# Fitting a nanobody to a Peptidase M56 domain-containing protein

The surface this nanobody covers is built from helices, loops and a little strand, with tyrosines lying among arginines and acidic side chains. It belongs to a Peptidase M56 domain-containing protein from Flavobacteriales.

The target, possibly one domain of that protein: MVRKNRFLVPKGYRAITLYPFIFVRNESDKYDKELINHERIHLRQQKELLALFFYIWYFLDFLFKYLRYRNWDKAYRNIIFEREAYNNQSNLDYLKVRGIWWFWGQ

The starting nanobody: QGQLVESGGGLVQPGGSLRLSCADAGDDFDIFSLAWYRQAPGKERELVARIRSSGSTNYADFVKGRFTISRDNAKSTLYLQMNSLKPEDTAMYYCARRLPAMDHDDYWGQGTRVTVSA

Structure prediction before any mutation:
């Protein structure tokens, strides 16, 4: 379910996925198919990991990547979940064929 | 300064054409949304065109079919073909990139100057 709520969306980002919702900063972001597909990939990841394990893994993977790369942007885009989302966001049929835990294969 | 290097600018007569190039020395070129911006002296920077990782494009109203944005992921290069140039197209042209989930472009080139004059 996609809702507008700019207070839940971190500064500098257009959207955030908090199972079972996708929150967008601006109403127009609801209609960006690539952005929404990106967030729906995160929604699937969160469902597979019972939400809580996703948030913990996401944070720890970011921390590990940040310590390794010493660069915020490089750490962020190399989080295992973000790599799946960015690599597949332009394929609007991706979630139709995605298997369980496919973030490992990115 | 960044990982983006523009080229192809120059002086051209009204009605002429130029092709701008932007080479990205960074990794993961294919996941970025890419854009061309321009800034005339004393004016604010404005979006000219954007091309998404999917290949879909968006153009500013003033382009009116005269410019074509394209990307070559194999060469990590963004292009802008500018046709039917007018004096009002005179500006510094910048390439930029963003991750689609971000609300801002995170890298900018130094720009290439385009001058359209008789």
């Amino acid at each position: 379910m996609v809702r507008k709520n700019r207070f839940l969306v971190p500064k500098g980002y257009r959207a955030i996925t908090l199972y079972p919702f996708i929150f967008v900063r601006n109403e127009s972001d609801k209609y960006d198919k690539e952005l929404i597909n990106h967030e729906r990939i995160h929604l699937r990841q969160q469902k597979e990991l019972l939400a809580l394990f996703f948030y913990i893994w996401y944070f720890l993977d970011f921390l590990f990547k940040y310590l390794r790369y010493r660069n915020w942007d490089k750490a962020y885009r190399n989080i295992i979940f973000e790599r799946e989302a960015y690599n597949n966001q332009s394929n609007l049929d991706y979630l139709k064929v995605r298997g369980i835990w496919w973030f490992w294969g990115q | 300064q960044g990982q983006l290097v523009e080229s192809g600018g120059g002086l051209v007569q009204p009605g002429g054409s130029l092709r701008l190039s932007c080479a990205d020395a960074g990794d993961d070129f294919d996941i970025f949304s890419l854009a061309w911006y321009r800034q005339a002296p004393g004016k604010e920077r404005e979006l000219v065109a954007r091309i998404r990782s999917s290949g879909s494009t968006n153009y500013a109203d003033f382009v009116k079919g005269r410019f074509t944005i394209s990307r070559d992921n194999a060469k990590s290069t963004l292009y802008l073909q500018m046709n039917s140039l007018k004096p009002e197209d005179t500006a510094m042209y910048y390439c930029a990139r963003r991750l689609p989930a971000m609300d801002h472009d995170d890298y900018w080139g130094q720009g290439t100057r385009v001058t359209v004059s008789a």

Numbering runs sequentially along each chain, without an antibody scheme. Every structure and outcome here is computed, not measured in an assay. All mutations are in the binder, and each candidate is built from and compared with the reference, the best design so far.

## Candidate 1: F29→I/A101→D

Problem: In which direction, if any, does F29→I/A101→D move binding?

Solution: No change is predicted, so the starting design remains the reference. Position 29 in CDR1 has no steady contact either way. In CDR3, D101 keeps alanine's backbone hydrogen bond to target R14 and adds hydrogen bonds to target Y76 and Y86. However, it sits near the target's acidic E39 and E82, and binder D28 loses its salt bridges, so gains and costs may cancel.

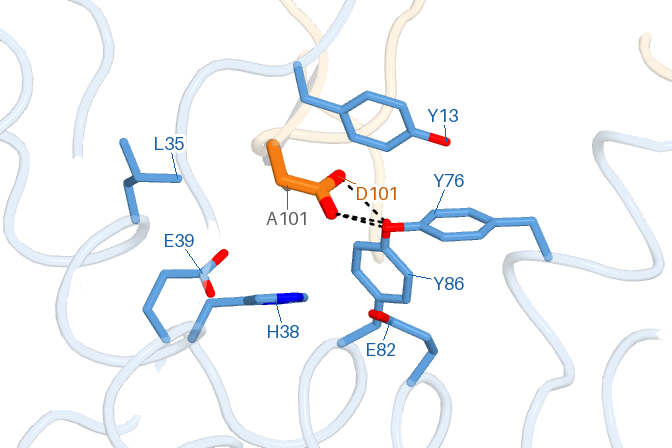
A101→D near target E39, Y76, E82 and Y86, with the old side chain gray, the new one orange and target residues blue. These views use one predicted model apiece and draw its polar contacts as dashes; a bond that most other predictions lack is treated as absent in the text.

## Candidate 2: D30→S/D103→E

Problem: Is D30→S/D103→E favourable or unfavourable for binding?

Solution: Favourable, by prediction, and this becomes the reference. Position 30 in CDR1 makes no lasting contact before or after. In CDR3, E103 keeps the backbone hydrogen bond to target G12 and the salt bridge to target R25, and now also packs against R25, while binder H104 leaves G12. The longer side chain may help, but neither mutation is tested alone.

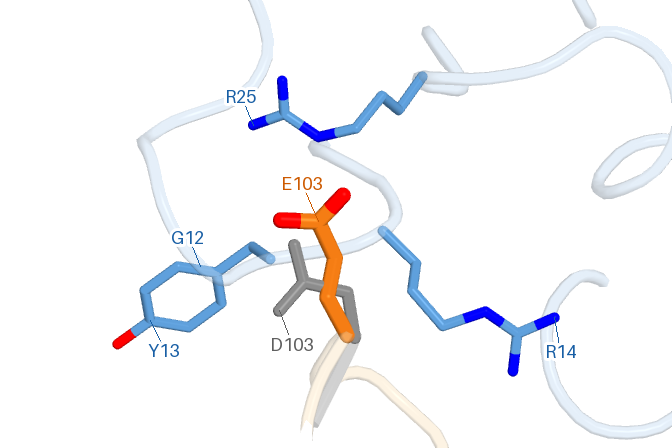
D103→E with target G12, Y13, R14 and R25.

## Candidate 3: A101→N/E103→D

Problem: Is A101→N/E103→D likely to reinforce the interaction?

Solution: No, it is predicted to stay as it is, and the reference stands. N101 adds hydrogen bonds to target Y76 and Y86, while D103 keeps the salt bridge to target R25 but stops packing against it. These changes may offset each other, or each may matter little.

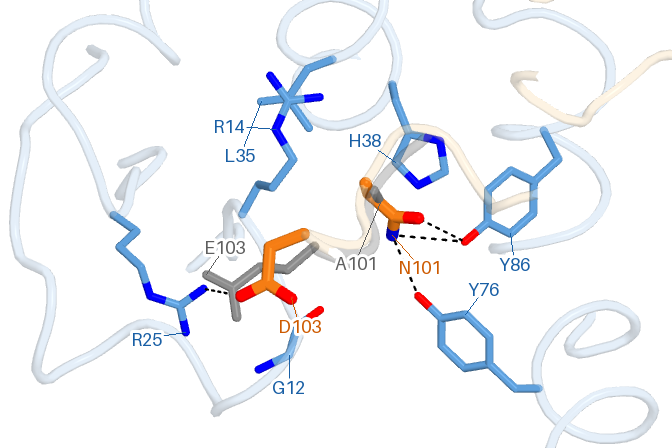
A101→N/E103→D with target G12, R25, Y76 and Y86.

## Candidate 4: S54→R

Problem: Characterise the binding outcome of S54→R.

Solution: Predicted binding is unchanged, so serine stays. This CDR2 position trades a hydrogen bond to target E34 for packing against target E34 and S90, apparently an even exchange.

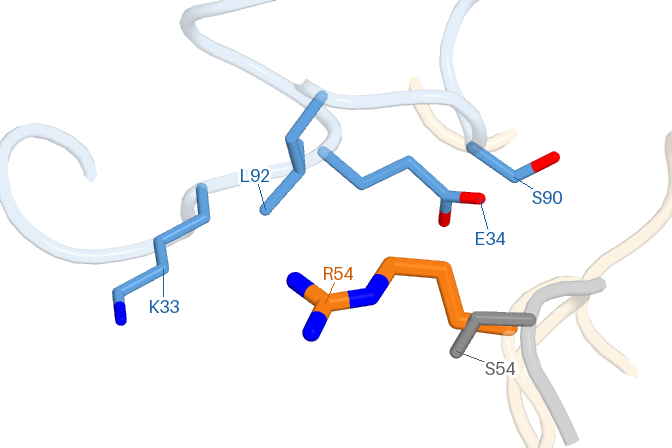
S54→R beside target E34 and S90.

## Candidate 5: E103→Q

Problem: Suppose E103→Q is present. Is this a poorer binder?

Solution: No, it is modelled as about equally good, and we keep E103. Glutamine loses the salt bridge but still lies against target G12 and R25, adding contact with target Y13 and another hydrogen bond to G12. A negative charge seems dispensable here.

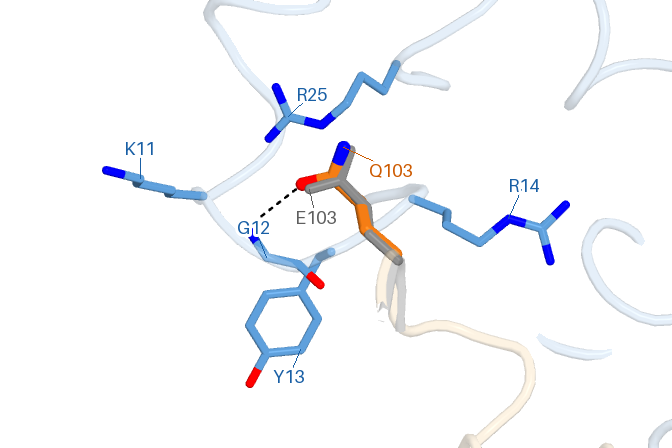
E103→Q among target G12, Y13 and R25.

## Candidate 6: F32→T/M102→W

Problem: Indicate the direction of any change in binding with F32→T/M102→W.

Solution: Downward: predicted binding deteriorates sharply, and the pair is dropped. In the reference, F32 in CDR1 rests against target R77, and M102 in CDR3 against target Y13 and Y76. The candidate cannot be placed reliably, so lost packing at 32 and crowding at 102 are only possibilities.

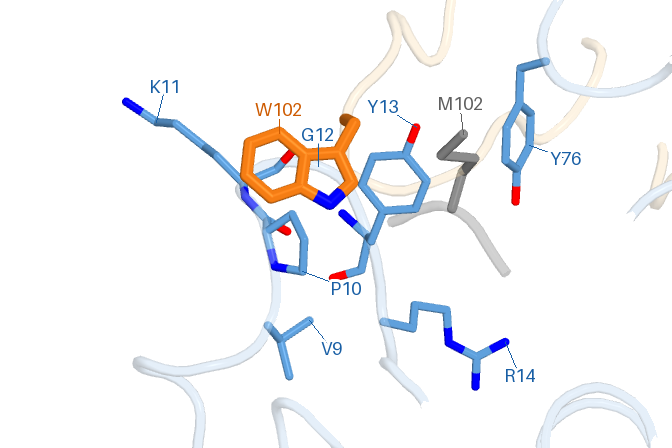
M102→W laid onto the reference pose, near target Y13 and Y76.

## Candidate 7: D27→E

Problem: State whether D27→E is favourable or unfavourable.

Solution: Neither; it looks neutral in the prediction, and D27 stays. In CDR1, aspartate forms salt bridges with target K74 and R77, whereas glutamate keeps only K74. Binder F32 and L99 also lose their packing against R77, which suggests some tolerance around that arginine.

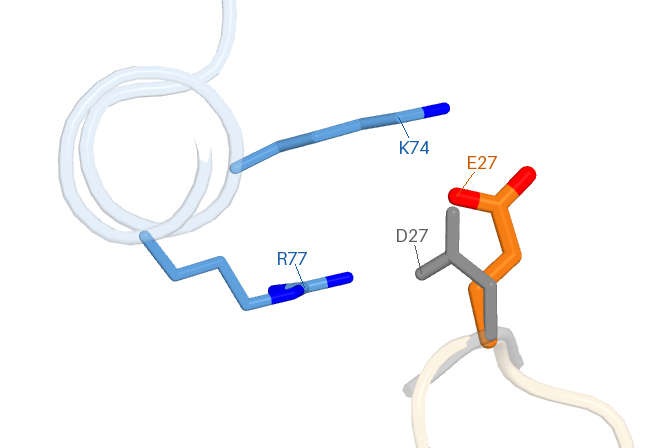
D27→E with target K74 and R77.

## Candidate 8: L99→N/M102→G

Problem: Is the interaction likely to be reinforced by L99→N/M102→G?

Solution: No, it is predicted to be badly undermined, and the reference holds. In CDR3, L99 lies against target Y76, R77 and Y86, and M102 against target Y13 and Y76. No dependable complex emerges, plausibly because the tyrosines lose their hydrophobic partners.

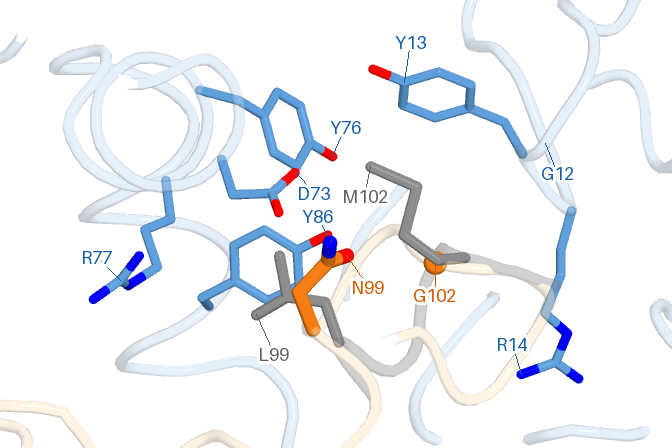
L99→N/M102→G overlaid on the reference pose, with target Y13, Y76, R77 and Y86.

## Candidate 9: A101→S

Problem: How would you characterise binding after A101→S?

Solution: Unchanged, as computed, so alanine remains. Serine keeps the backbone bond to target R14 and the packing against target Y86, and adds a hydrogen bond to that tyrosine. An extra hydrogen bond need not pay, perhaps because it replaces one to water.

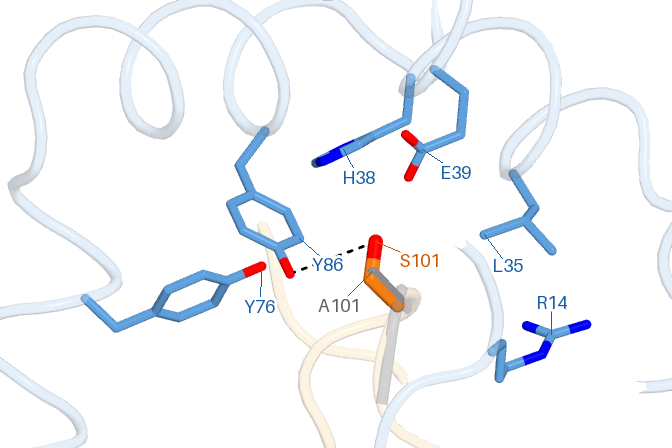
A101→S near target R14 and Y86.

## Candidate 10: S53→Y/M102→E

Problem: Suppose we have S53→Y/M102→E. Does the binder become poorer?

Solution: Yes, far poorer by prediction, and neither mutation is kept. In the reference, S53 in CDR2 hydrogen-bonds to target E34. Tyrosine may be too bulky there, or a charge at 102 may sit badly against target Y13 and Y76. Without a trustworthy pose, both remain guesses.

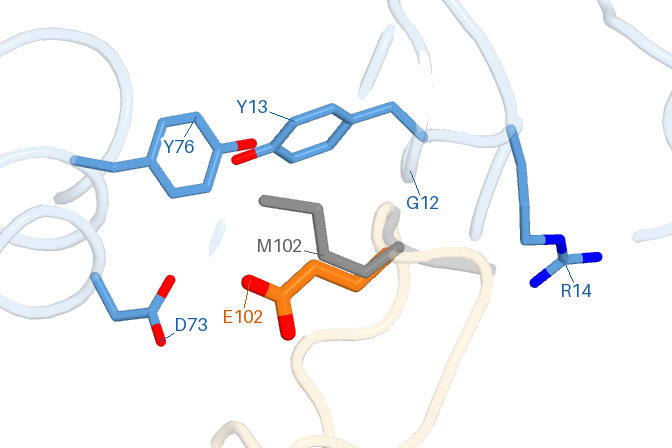
M102→E with target Y13, D73 and Y76.

## Candidate 11: L99→I/E103→R

Problem: Which way, if at all, does binding shift with L99→I/E103→R?

Solution: Steeply downward in the prediction, so the reference stays. The new contacts cannot be read with confidence. Isoleucine branches closer to the backbone than leucine and may fit target Y76, R77 and Y86 poorly, while R103 could turn attraction to target R25 into repulsion.

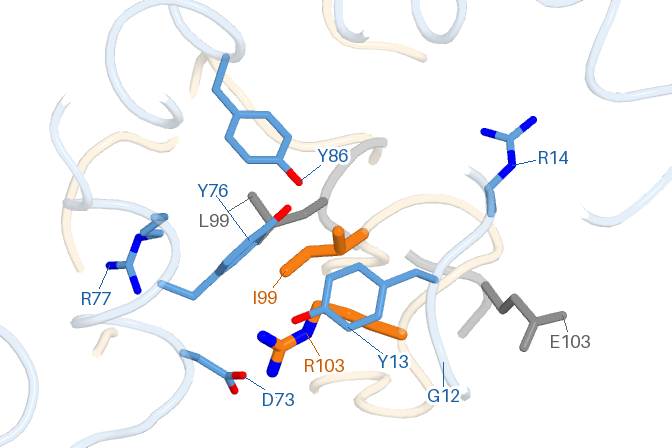
L99→I/E103→R laid onto the reference pose, with target G12, Y76, R77 and Y86.

## Candidate 12: A101→L/E103→I

Problem: Is A101→L/E103→I favourable or unfavourable?

Solution: Neither; it is modelled as neutral and is not carried forward. L101 packs against target L35 and H38 instead of Y86. I103 gives up the salt bridge but touches target G12, Y13 and R25. Both backbone hydrogen bonds survive, which may help explain the tolerance.

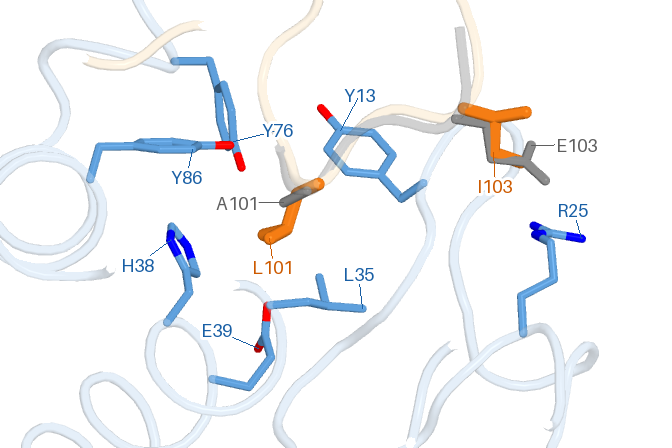
A101→L/E103→I with target Y13, R25, L35 and H38.

## Candidate 13: I31→V/R98→Y

Problem: Should we expect I31→V/R98→Y to reinforce the interaction?

Solution: No, we expect it to be severely undermined, and the pair is discarded. In the reference, I31 in CDR1 leans on target Y86, and R98 in CDR3 sits near the like-charged target R14. Valine may lose packing, or tyrosine may disturb CDR3, but the candidate's placement is too uncertain to say.

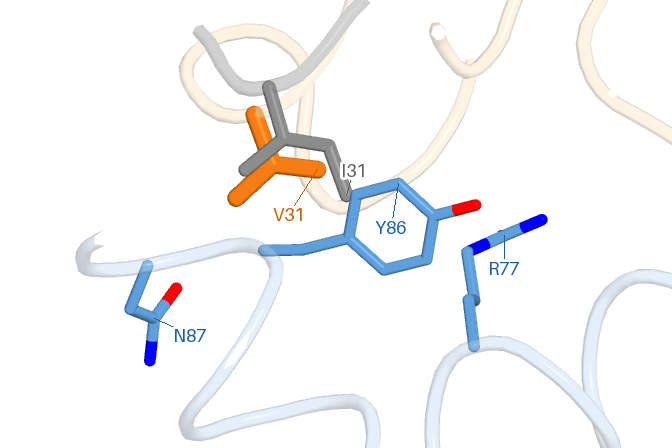
I31→V with target R77, Y86 and N87.

## Candidate 14: D27→W/R98→Q

Problem: Characterise the effect of D27→W/R98→Q on binding.

Solution: Predicted binding is greatly impaired, and the reference stands. No reliable pose is found. Tryptophan cannot replace D27's salt bridges to target K74 and R77. Also, both candidates that remove the charge of binder R98 fare badly, hinting at a role its contacts do not explain, though neither isolates it.

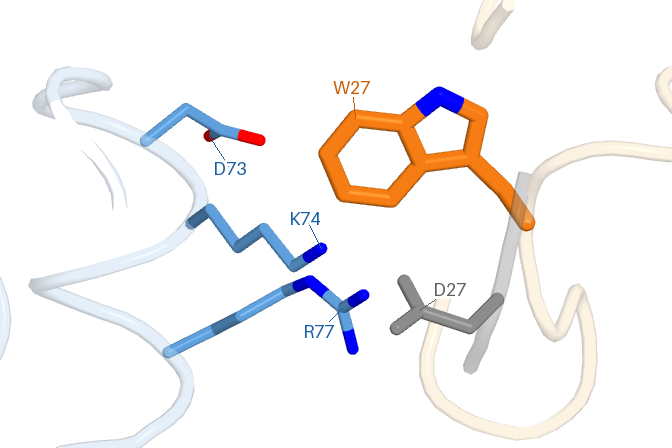
D27→W with target D73, K74 and R77.

## Candidate 15: L99→V/Y107→L

Problem: With L99→V/Y107→L in place, would the binder be poorer?

Solution: Yes, much poorer as modelled, so both are dropped. Valine may be too short to span target Y76, R77 and Y86, and leucine cannot make the hydrogen bond that Y107 in CDR3 offers target D73. No convincing complex is available to check either idea.

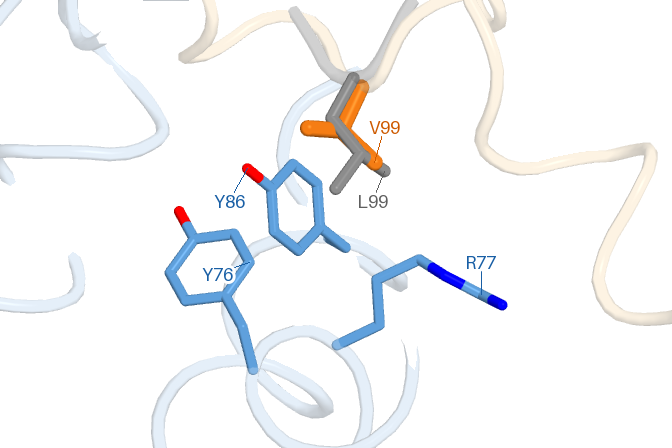
L99→V with target Y76, R77 and Y86.

## Candidate 16: A101→D/D106→N

Problem: For A101→D/D106→N, give the direction of any change in binding.

Solution: Upward: predicted binding improves, giving a new reference. D101 again hydrogen-bonds to target Y76 and Y86 while lying near target E39 and E82. In CDR3, N106 only grazes target D73, where aspartate brought two negative charges together. Binder I31 and S53 also gain hydrogen bonds to target Q89. Since candidate 1 carries D101 without benefit, relief of repulsion at 106 is a reasonable inference, but it is not isolated.

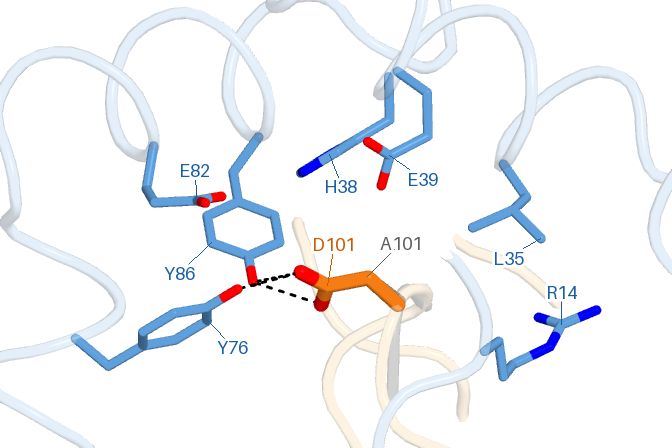
A101→D among target R14, E39, Y76, E82 and Y86.

## Candidate 17: D28→A/L99→P

Problem: State whether D28→A/L99→P is favourable or unfavourable.

Solution: Strongly unfavourable by prediction, and the reference holds. D28 in CDR1 forms salt bridges with target R77 and R83, whereas alanine scarcely reaches R77. P99 retains contact with target Y86 but loses Y76 and R77. Either loss could account for the decline.

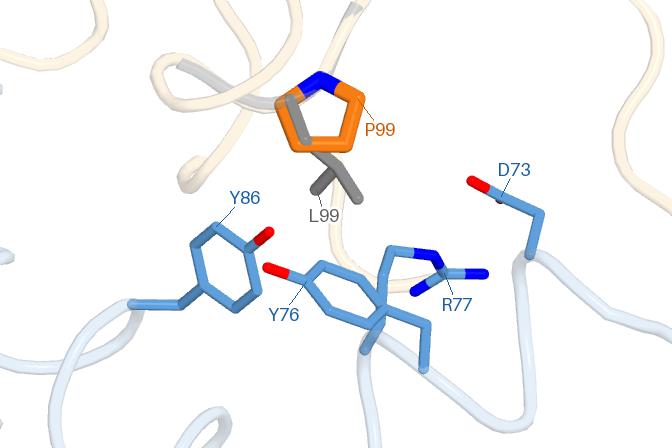
L99→P with target Y76, R77 and Y86.

## Candidate 18: S54→D/R98→K

Problem: Is S54→D/R98→K likely to strengthen the interaction?

Solution: No, the prediction leaves it as it is, and neither mutation is adopted. D54 keeps a backbone hydrogen bond to target E34, but brings a like charge close and loses contact with target S90. K98 stays near target R14, and its conserved charge may be why it is tolerated.

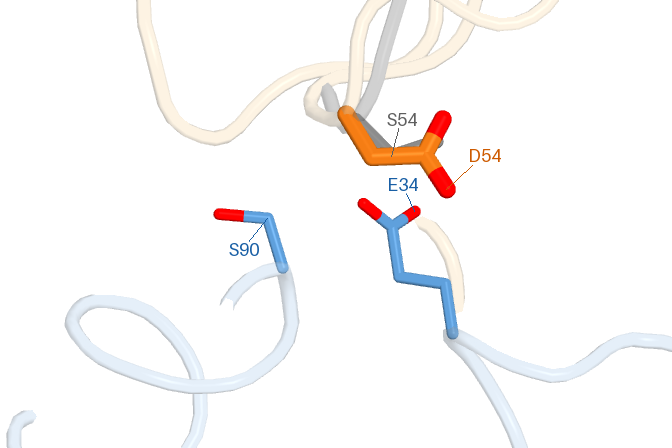
S54→D beside target E34 and S90.

## Candidate 19: P100→V

Problem: Characterise the binding outcome of P100→V.

Solution: Predicted binding improves, and this becomes the reference. In CDR3, proline packs against target Y86 and Q89. Valine leaves Y86, keeps Q89 and the backbone hydrogen bond to target R14, and reaches target E34, L35 and H38. This lone mutation earns the credit, probably through its new packing against that helix.

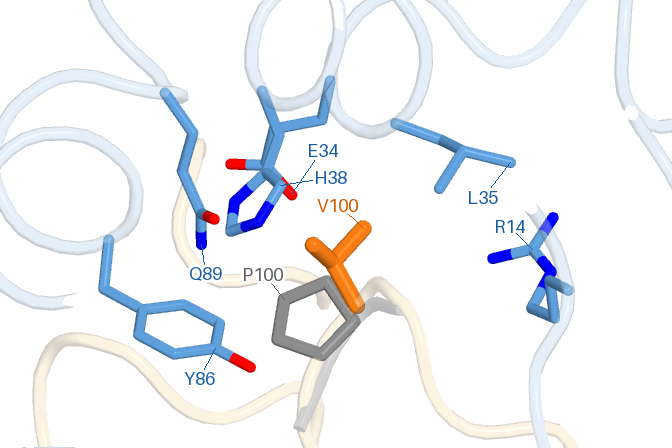
P100→V with target R14, E34, L35, H38, Y86 and Q89.

## The resulting design

The best design carries D30→S/P100→V/A101→D/D103→E/D106→N. It is predicted to bind far better than the start, although its modelled interface is only moderately confident.

Its sequence: QGQLVESGGGLVQPGGSLRLSCADAGDDFSIFSLAWYRQAPGKERELVARIRSSGSTNYADFVKGRFTISRDNAKSTLYLQMNSLKPEDTAMYYCARRLVDMEHDNYWGQGTRVTVSA

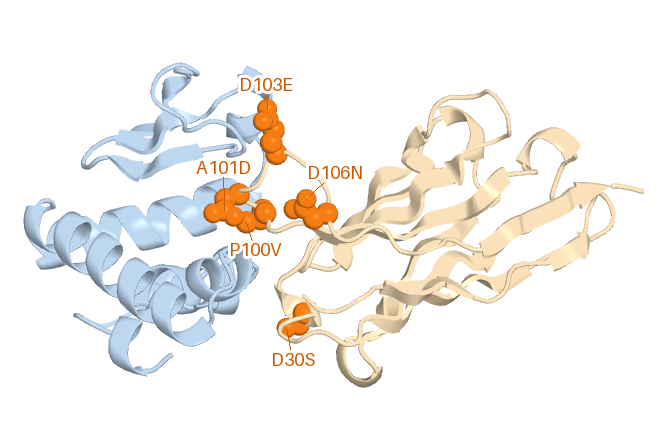
The whole final complex, with the target pale blue, the binder pale orange and side chains that differ from the start as orange spheres.

## What this target wants from a binder

The predictions favour an interface carried by CDR3, whose backbone at 100, 101 and 103 hydrogen-bonds to target R14 and G12. They favour leucine at 99 and methionine at 102 against the target's tyrosines, and valine at 100 against the helix bearing target L35 and H38. Binder 101 accepts varied side chains, and 103 accepts acidic or neutral ones. Aspartate at 101 does well together with a neutral asparagine at 106, beside target D73.

Around this core, the predictions favour acids at binder 27 and 28 facing target R77 and R83, hydrophobic residues at 31 and 32, a small hydrogen-bonding residue at 53, and perhaps a positive charge at 98. Binder 54 is permissive.

They argue against replacing binder L99, M102 or Y107, removing the charges at 27, 28 or 98, or putting arginine at 103. Each of those warnings comes from paired mutations, and the most consistent concern 99 and 102.